Interviewer: The target is a thioredoxin domain-containing protein from Bacillaceae: MKEITEQNELRELMNQPYCIFFFYTPFCRTCKIAQRMLQVVIESKDLQEKVYVCNLNYFPSLAEDLKIQSVPALTIYREGSPGDILFAFESVIKVDTFLSNE

The starting antibody Fv, numbered sequentially along each chain, is: VH: QVQLVQSGAEVKKPGASVKVSCKASGYTFTAYVMHWVRQAPGQGLEWMGYIALNSGETKYHQNFKDRVTMTRDTSISTAYMELSRLRSDDTAVYYCARRGDGDGLGAGLYYWGQGTTVTVSS VL: DIVMSQSPSSLSASVGDRVTITCKSSQSLLGKNANKNKLAWYQQKPGKSPKLLIYWASNRESGVPDRFSGSGSGTDFTLTISSLQPEDFATYYCQQFRRLRTFGQGTKLEIK

Backbone model:
Amino acid sequence: MKEITEQNELRELMNQPYCIFFFYTPFCRTCKIAQRMLQVVIESKDLQEKVYVCNLNYFPSLAEDLKIQSVPALTIYREGSPGDILFAFESVIKVDTFLSNE
Amino acid sequence: QVQLVQSGAEVKKPGASVKVSCKASGYTFTAYVMHWVRQAPGQGLEWMGYIALNSGETKYHQNFKDRVTMTRDTSISTAYMELSRLRSDDTAVYYCARRGDGDGLGAGLYYWGQGTTVTVSS
Amino acid sequence: DIVMSQSPSSLSASVGDRVTITCKSSQSLLGKNANKNKLAWYQQKPGKSPKLLIYWASNRESGVPDRFSGSGSGTDFTLTISSLQPEDFATYYCQQFRRLRTFGQGTKLEIK
């Protein structure tokens, strides 16, 4: 999964027809577990080129705008419009269901 | 300032193809999706499809998918829409359009080209 | 496809009138967690490109006069012009952008 660290790159991707964003912070143990669950789902759905990881500390205004109060968080953007946000990953099945329904 | 400038009017015979260009300026060309919309004389707006200008991925409306090809040349910030096997009912004004800036516009199409008139007659 | 139906197809009105145009979608345009309806309204004058008036069903685009308002949710939407001005005689289109994009057939507003 490609990491995004620049605001302009993030904004460009958000305007594409379909992009998945995984938000984390450093030293977050639950984020590492969630990322592993996400990786399994991405491989099974062939979505590797659509998924990006973002250290939320680099994007404080985005966290405020989306009302992201905890990490890990997962959302889909389509042409500047965010979808639902998944916070409690819980299982591979829940992550799979989230990406299937969005 | 964002501008979308389209190629000039075309007159074609049935069975021919037409390729309309849309040159973008004033923004990072690949940062946005380009939409194509047409309007026959005295008729409403008809969405034809889009091209993601970064990847070249396309989505076409079912009514056009067999005849339309959307492409781009990122080196000259230009998008193209080609319509083949033209019929007289393809006579229309063809527009390129882009969503507005930022999150506040909700994917509304804010920027429009001036339109390209395509006339298909025998 | 999400089908968009506008009503009326045309109407005649006088300067100062209140005008209401409706738009119905075959499926809900309400986004789940965002609670935003994925609907836009456009104005088009003869020989000109369309102009975005309203996004997210009710949000006025910058520079659009206060007399234009959008309302509705789910499948039923309304564009209202509270006091019609001479420059408002045009054709109006709704557009859904929940799943790809579909325009309504348009409503032509003419001078009585």

Designer: All structures and mutation outcomes here are computed predictions, not measurements.

Interviewer: Would heavy Y32→S/light N33→H make binding worse or better?

Designer: Worse, by prediction, so the start remains the baseline. Heavy Y32 rests against target N15, a contact the small serine loses. Light H33 gives up asparagine's backbone hydrogen bond to target D84, instead bonding to target L66's backbone and touching K67, I85 and F87. Either mutation could be responsible.

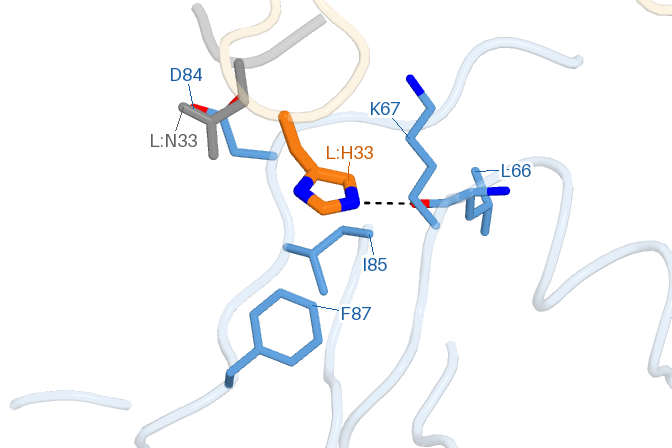
Light N33→H, old side chain gray and new orange, with target L66, K67, D84, I85 and F87 in blue. The close-ups each come from a single predicted structure, whose polar contacts are dashed; the text goes by what most predictions agree on, which may be fewer bonds.

Interviewer: Up, down or flat: how does heavy A31→S/heavy R99→T affect binding?

Designer: Predicted binding goes far down, and the baseline stays. Heavy A31 contacts target E12 and Q16, while heavy R99 hydrogen-bonds to target N15 and the backbone of E79. Threonine lacks arginine's reach and charge, but this candidate cannot be placed reliably, so that explanation is tentative.

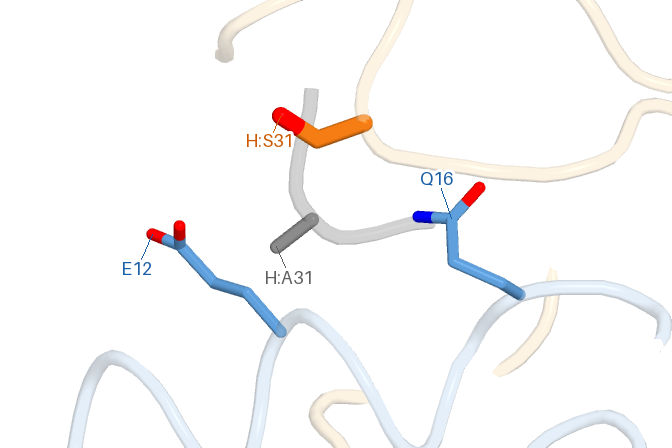
Heavy A31→S with target E12 and Q16.

Interviewer: What's the verdict on light A34→L?

Designer: Favourable: modelled binding improves, making this the baseline. Alanine has no consistent contact, whereas leucine reaches target L66 and K67. Covering their nonpolar carbons plausibly outweighs losses elsewhere, including light N33's backbone bond to target D84.

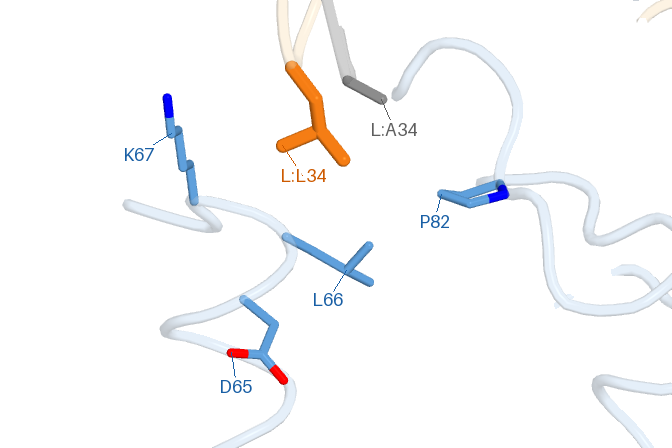
Light A34→L, the old binder overlaid on the new pose, with target D65, L66, K67 and P82.

Interviewer: With heavy V33→L/heavy D103→I/light G31→L, would the complex be more or less stable?

Designer: More stable in the prediction, and all three carry forward. Heavy D103 only grazes target R11, while isoleucine lies against Q7 and R11. Light L31 adds a side chain against target G83 and D84. Heavy L33 keeps valine's contacts with target P17 and E79 but drops Q16, and heavy Y50 replaces heavy H35 in hydrogen-bonding to E79. Added packing probably helps, though no mutation earns the credit alone.

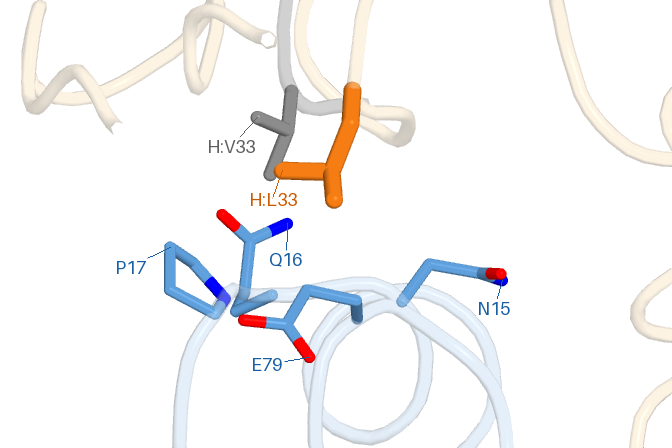
Heavy V33→L with target N15, Q16, P17 and E79.

Interviewer: Explain what heavy L33→S/heavy Y50→K/light N33→R does to binding.

Designer: It severely impairs predicted binding and is dropped. In the baseline, heavy L33 and Y50 cover target P17 and E79, and light N33 hydrogen-bonds with target D84 and I85. No dependable arrangement emerges for this candidate. Polar replacements may uncover the proline, or arginine may fit poorly where asparagine sits.

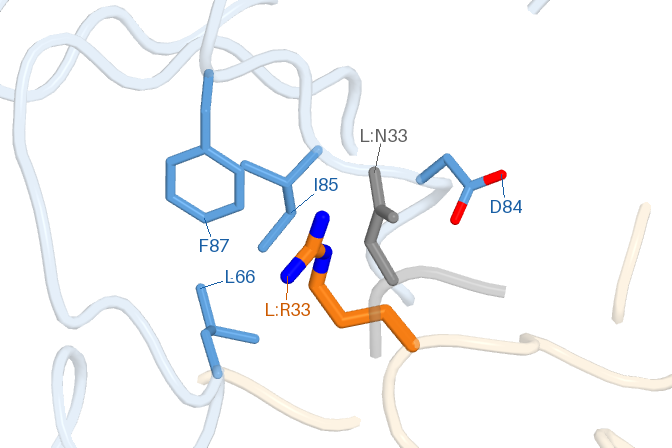
Light N33→R with target L66, D84, I85 and F87.

Interviewer: Would heavy T30→I/heavy G104→V bind worse or better?

Designer: Neither, as computed, so the baseline holds. Heavy I30 loses threonine's faint contact with target Q16. Heavy V104 keeps glycine's backbone bond to target Y77 and adds packing against L62 and L66. Losses elsewhere, such as heavy I103's contact with target Q7, may offset that.

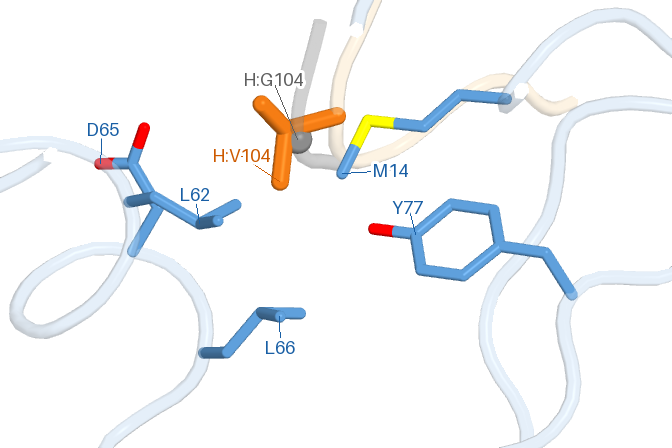
Heavy G104→V with target M14, L62, D65, L66 and Y77.

Interviewer: Up, down or flat for heavy A31→S/light N33→S/light F97→W?

Designer: Down, by prediction, so none is kept. Heavy S31 and light W97 exchange packing for hydrogen bonds, to target E12 and S81 respectively. Light S33 keeps the backbone bond to target D84 and touches I85, but loses asparagine's packing against D84 and its bond to I85's backbone. New hydrogen bonds compete with water and may not repay what is lost.

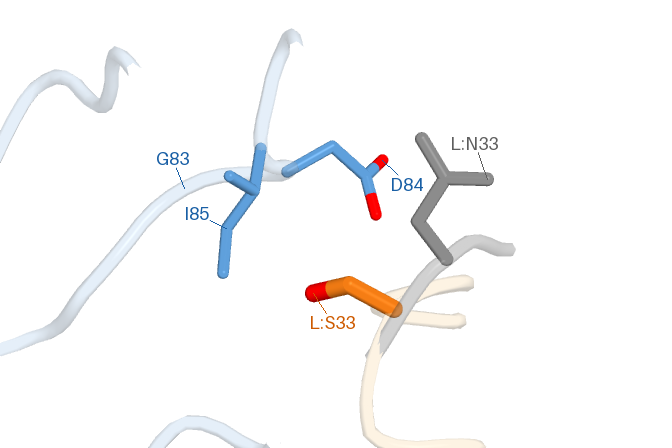
Light N33→S with target G83, D84 and I85.

Interviewer: What's the verdict on heavy E57→L/heavy G102→A/light N33→D?

Designer: Unfavourable, with weaker predicted binding, and the baseline stands. Heavy L57 touches target P17 as glutamate does, and heavy 102 has no lasting contact either way. Light D33 loses the bond to target I85's backbone and puts a negative charge beside D84. Repulsion is a plausible cause, though it isn't isolated.

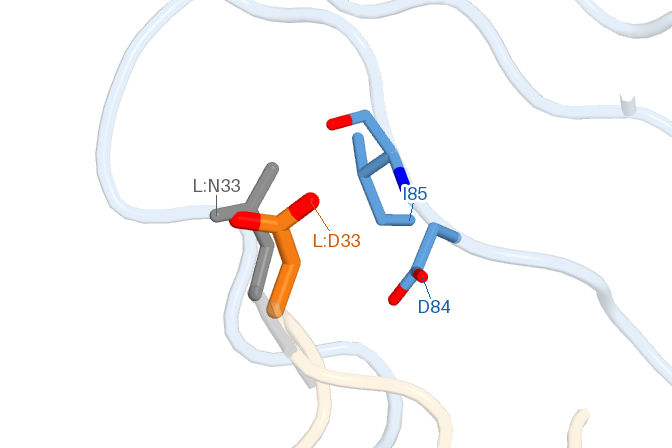
Light N33→D with target D84 and I85.

Interviewer: Would heavy D101→Q/light K36→R leave the complex more or less stable?

Designer: About equally stable as modelled, so neither is adopted. Heavy Q101 loses aspartate's marginal contact with target R11. Light K36 only brushes target D65, whereas arginine bonds to its backbone but approaches the positive K67. Those effects may cancel.

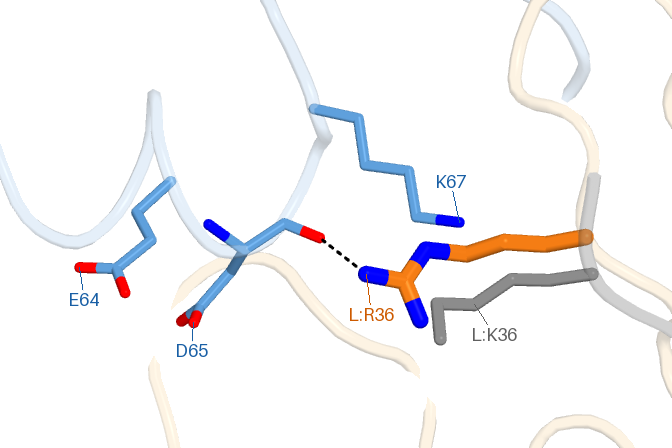
Light K36→R with target E64, D65 and K67.

Interviewer: Explain what heavy A31→S does by itself.

Designer: It leaves predicted binding essentially unchanged, and alanine stays. Serine keeps the packing against target E12 and adds a hydrogen bond, without evident benefit. This suggests the earlier candidates containing it suffer from their other mutations, notably heavy R99→T, although that one arises on a different baseline.

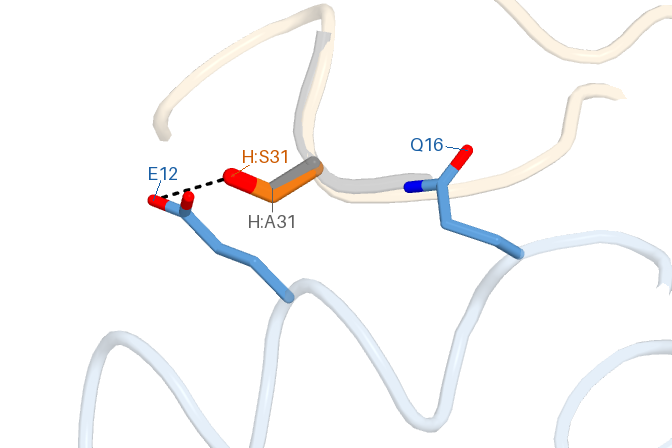
Heavy A31→S with target E12 and Q16.

Interviewer: Would heavy L33→F/light L34→F/light L100→W make binding worse or better?

Designer: Worse, in the prediction, so the leucines remain. Heavy F33 adds target N15 and Q16 to its contacts. Light F34 keeps target L66 but trades D84 and I85 for K67 and P82. Light W100 reaches target Y18 and R78, where leucine only skims E79. The binder shifts, however, and heavy Y32 leaves target N15 while heavy Y50 loses its bond to target E79's side chain. Together the rings may be too bulky for the original fit.

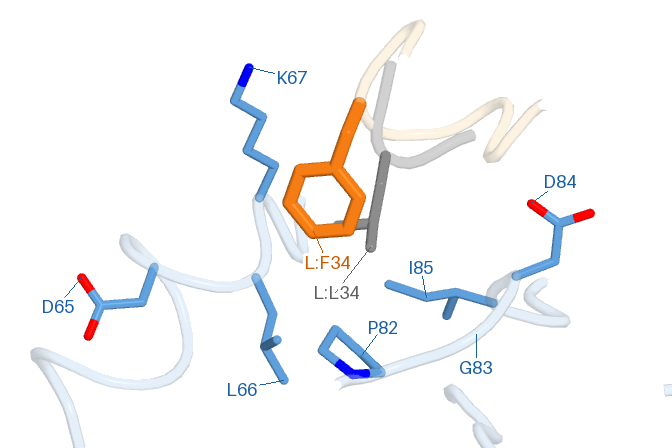
Light L34→F with target L66, K67, P82, D84 and I85.

Interviewer: Up, down or flat for heavy G108→E/light N33→S?

Designer: Up, as computed, and this candidate becomes the baseline. Light S33 preserves asparagine's bonds to target D84 and I85, adding a hydrogen bond to D84 and packing against I85. A small hydroxyl seems suited to this loop, yet the same serine makes fewer contacts in the earlier, poorer candidate, so context appears to matter. Heavy 108 has no stable target contact before or after, so contacts don't explain any part it plays.

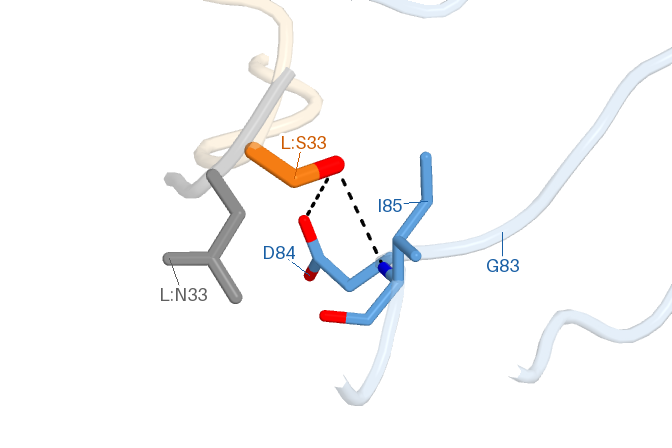
Light N33→S with target G83, D84 and I85.

Interviewer: What's the verdict on heavy G104→T?

Designer: Neutral: expected binding is about the same, and glycine stays. Threonine retains the backbone bond to target Y77 and reaches L62, D65 and L66. Meanwhile heavy L105 loses target L66 and heavy R99 loses its bond to target N15. As with valine here, contacts seem to be redistributed without net gain.

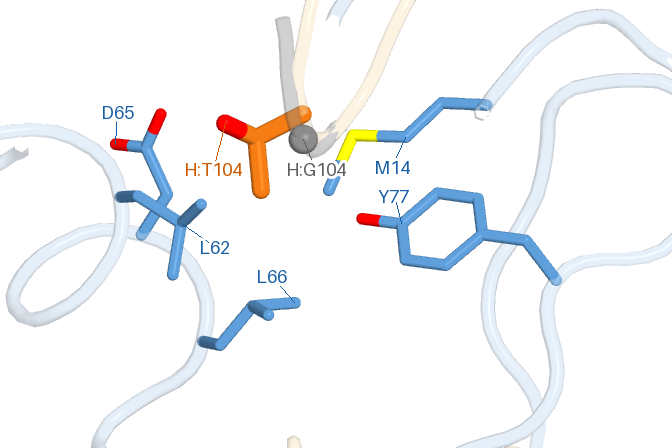
Heavy G104→T with target M14, L62, D65, L66 and Y77.

Interviewer: If heavy A31→S goes into this baseline, is the complex more or less stable?

Designer: About equally stable, by prediction, so it isn't kept. Both residues lie against target E12, and serine's added backbone bond to target Q16 brings no clear advantage. Either small residue seems acceptable.

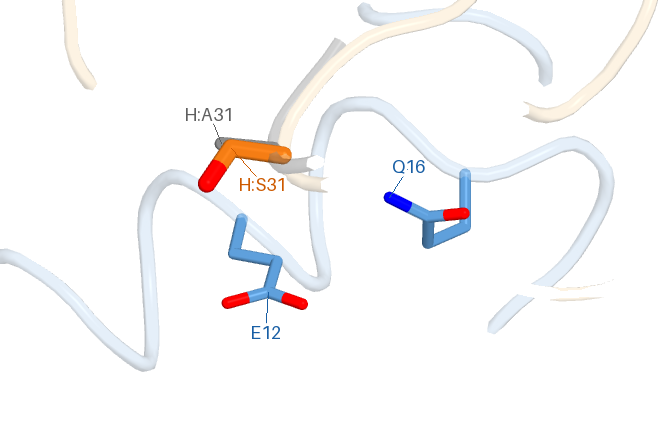
Heavy A31→S with target E12 and Q16.

Interviewer: Explain what heavy I103→L does to binding.

Designer: It leaves modelled binding about level, and isoleucine stays. Leucine keeps the contacts with target Q7 and L10 and adds R11 and L62. This helical surface apparently accepts either hydrophobic shape.

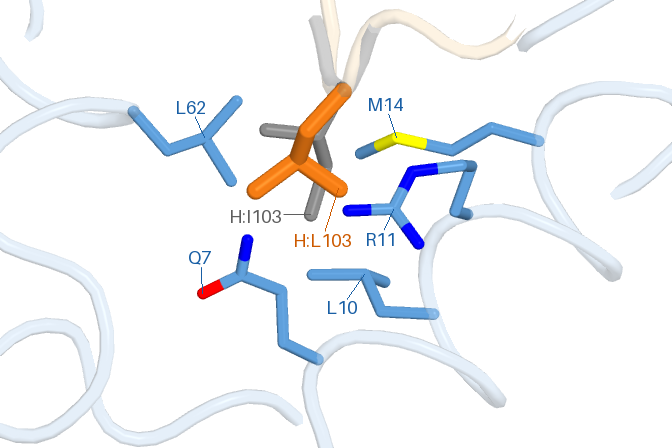
Heavy I103→L with target Q7, L10, R11, M14 and L62.

Interviewer: Which design comes out best overall?

Designer: The one carrying heavy V33→L/D103→I/G108→E and light G31→L/N33→S/A34→L. It is predicted to bind far better than the start, with a confidently modelled interface: VH: QVQLVQSGAEVKKPGASVKVSCKASGYTFTAYLMHWVRQAPGQGLEWMGYIALNSGETKYHQNFKDRVTMTRDTSISTAYMELSRLRSDDTAVYYCARRGDGIGLGAELYYWGQGTTVTVSS VL: DIVMSQSPSSLSASVGDRVTITCKSSQSLLLKSLNKNKLAWYQQKPGKSPKLLIYWASNRESGVPDRFSGSGSGTDFTLTISSLQPEDFATYYCQQFRRLRTFGQGTKLEIK

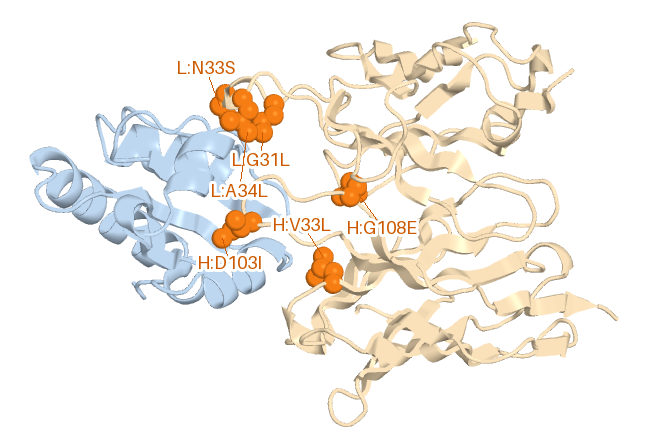
The final complex, target pale blue and binder pale orange, with side chains that differ from the start as orange spheres.

Interviewer: So what does this target want from a binder?

Designer: The predictions favour medium-sized hydrophobic side chains at several spots where contact is scant. Light L34 against target L66 and K67 is the clearest case. Light L31 over target P82 to D84 and heavy I103 against target Q7 and L10 are supported as a group with heavy L33, and leucine also serves at heavy 103.

They also favour keeping heavy L33 and Y50 over target P17 and E79, the long heavy R99 bonding to target N15 and G80's backbone, and a small, neutral hydrogen-bonding residue at light 33 beside target D84 and I85.

They disfavour candidates that put an acid beside target D84, shorten heavy R99, make the cover over target P17 polar, or add several large rings at once, though each warning comes from combined mutations. Extra contacts alone, as at heavy 31 and 104, bring no clear predicted gain.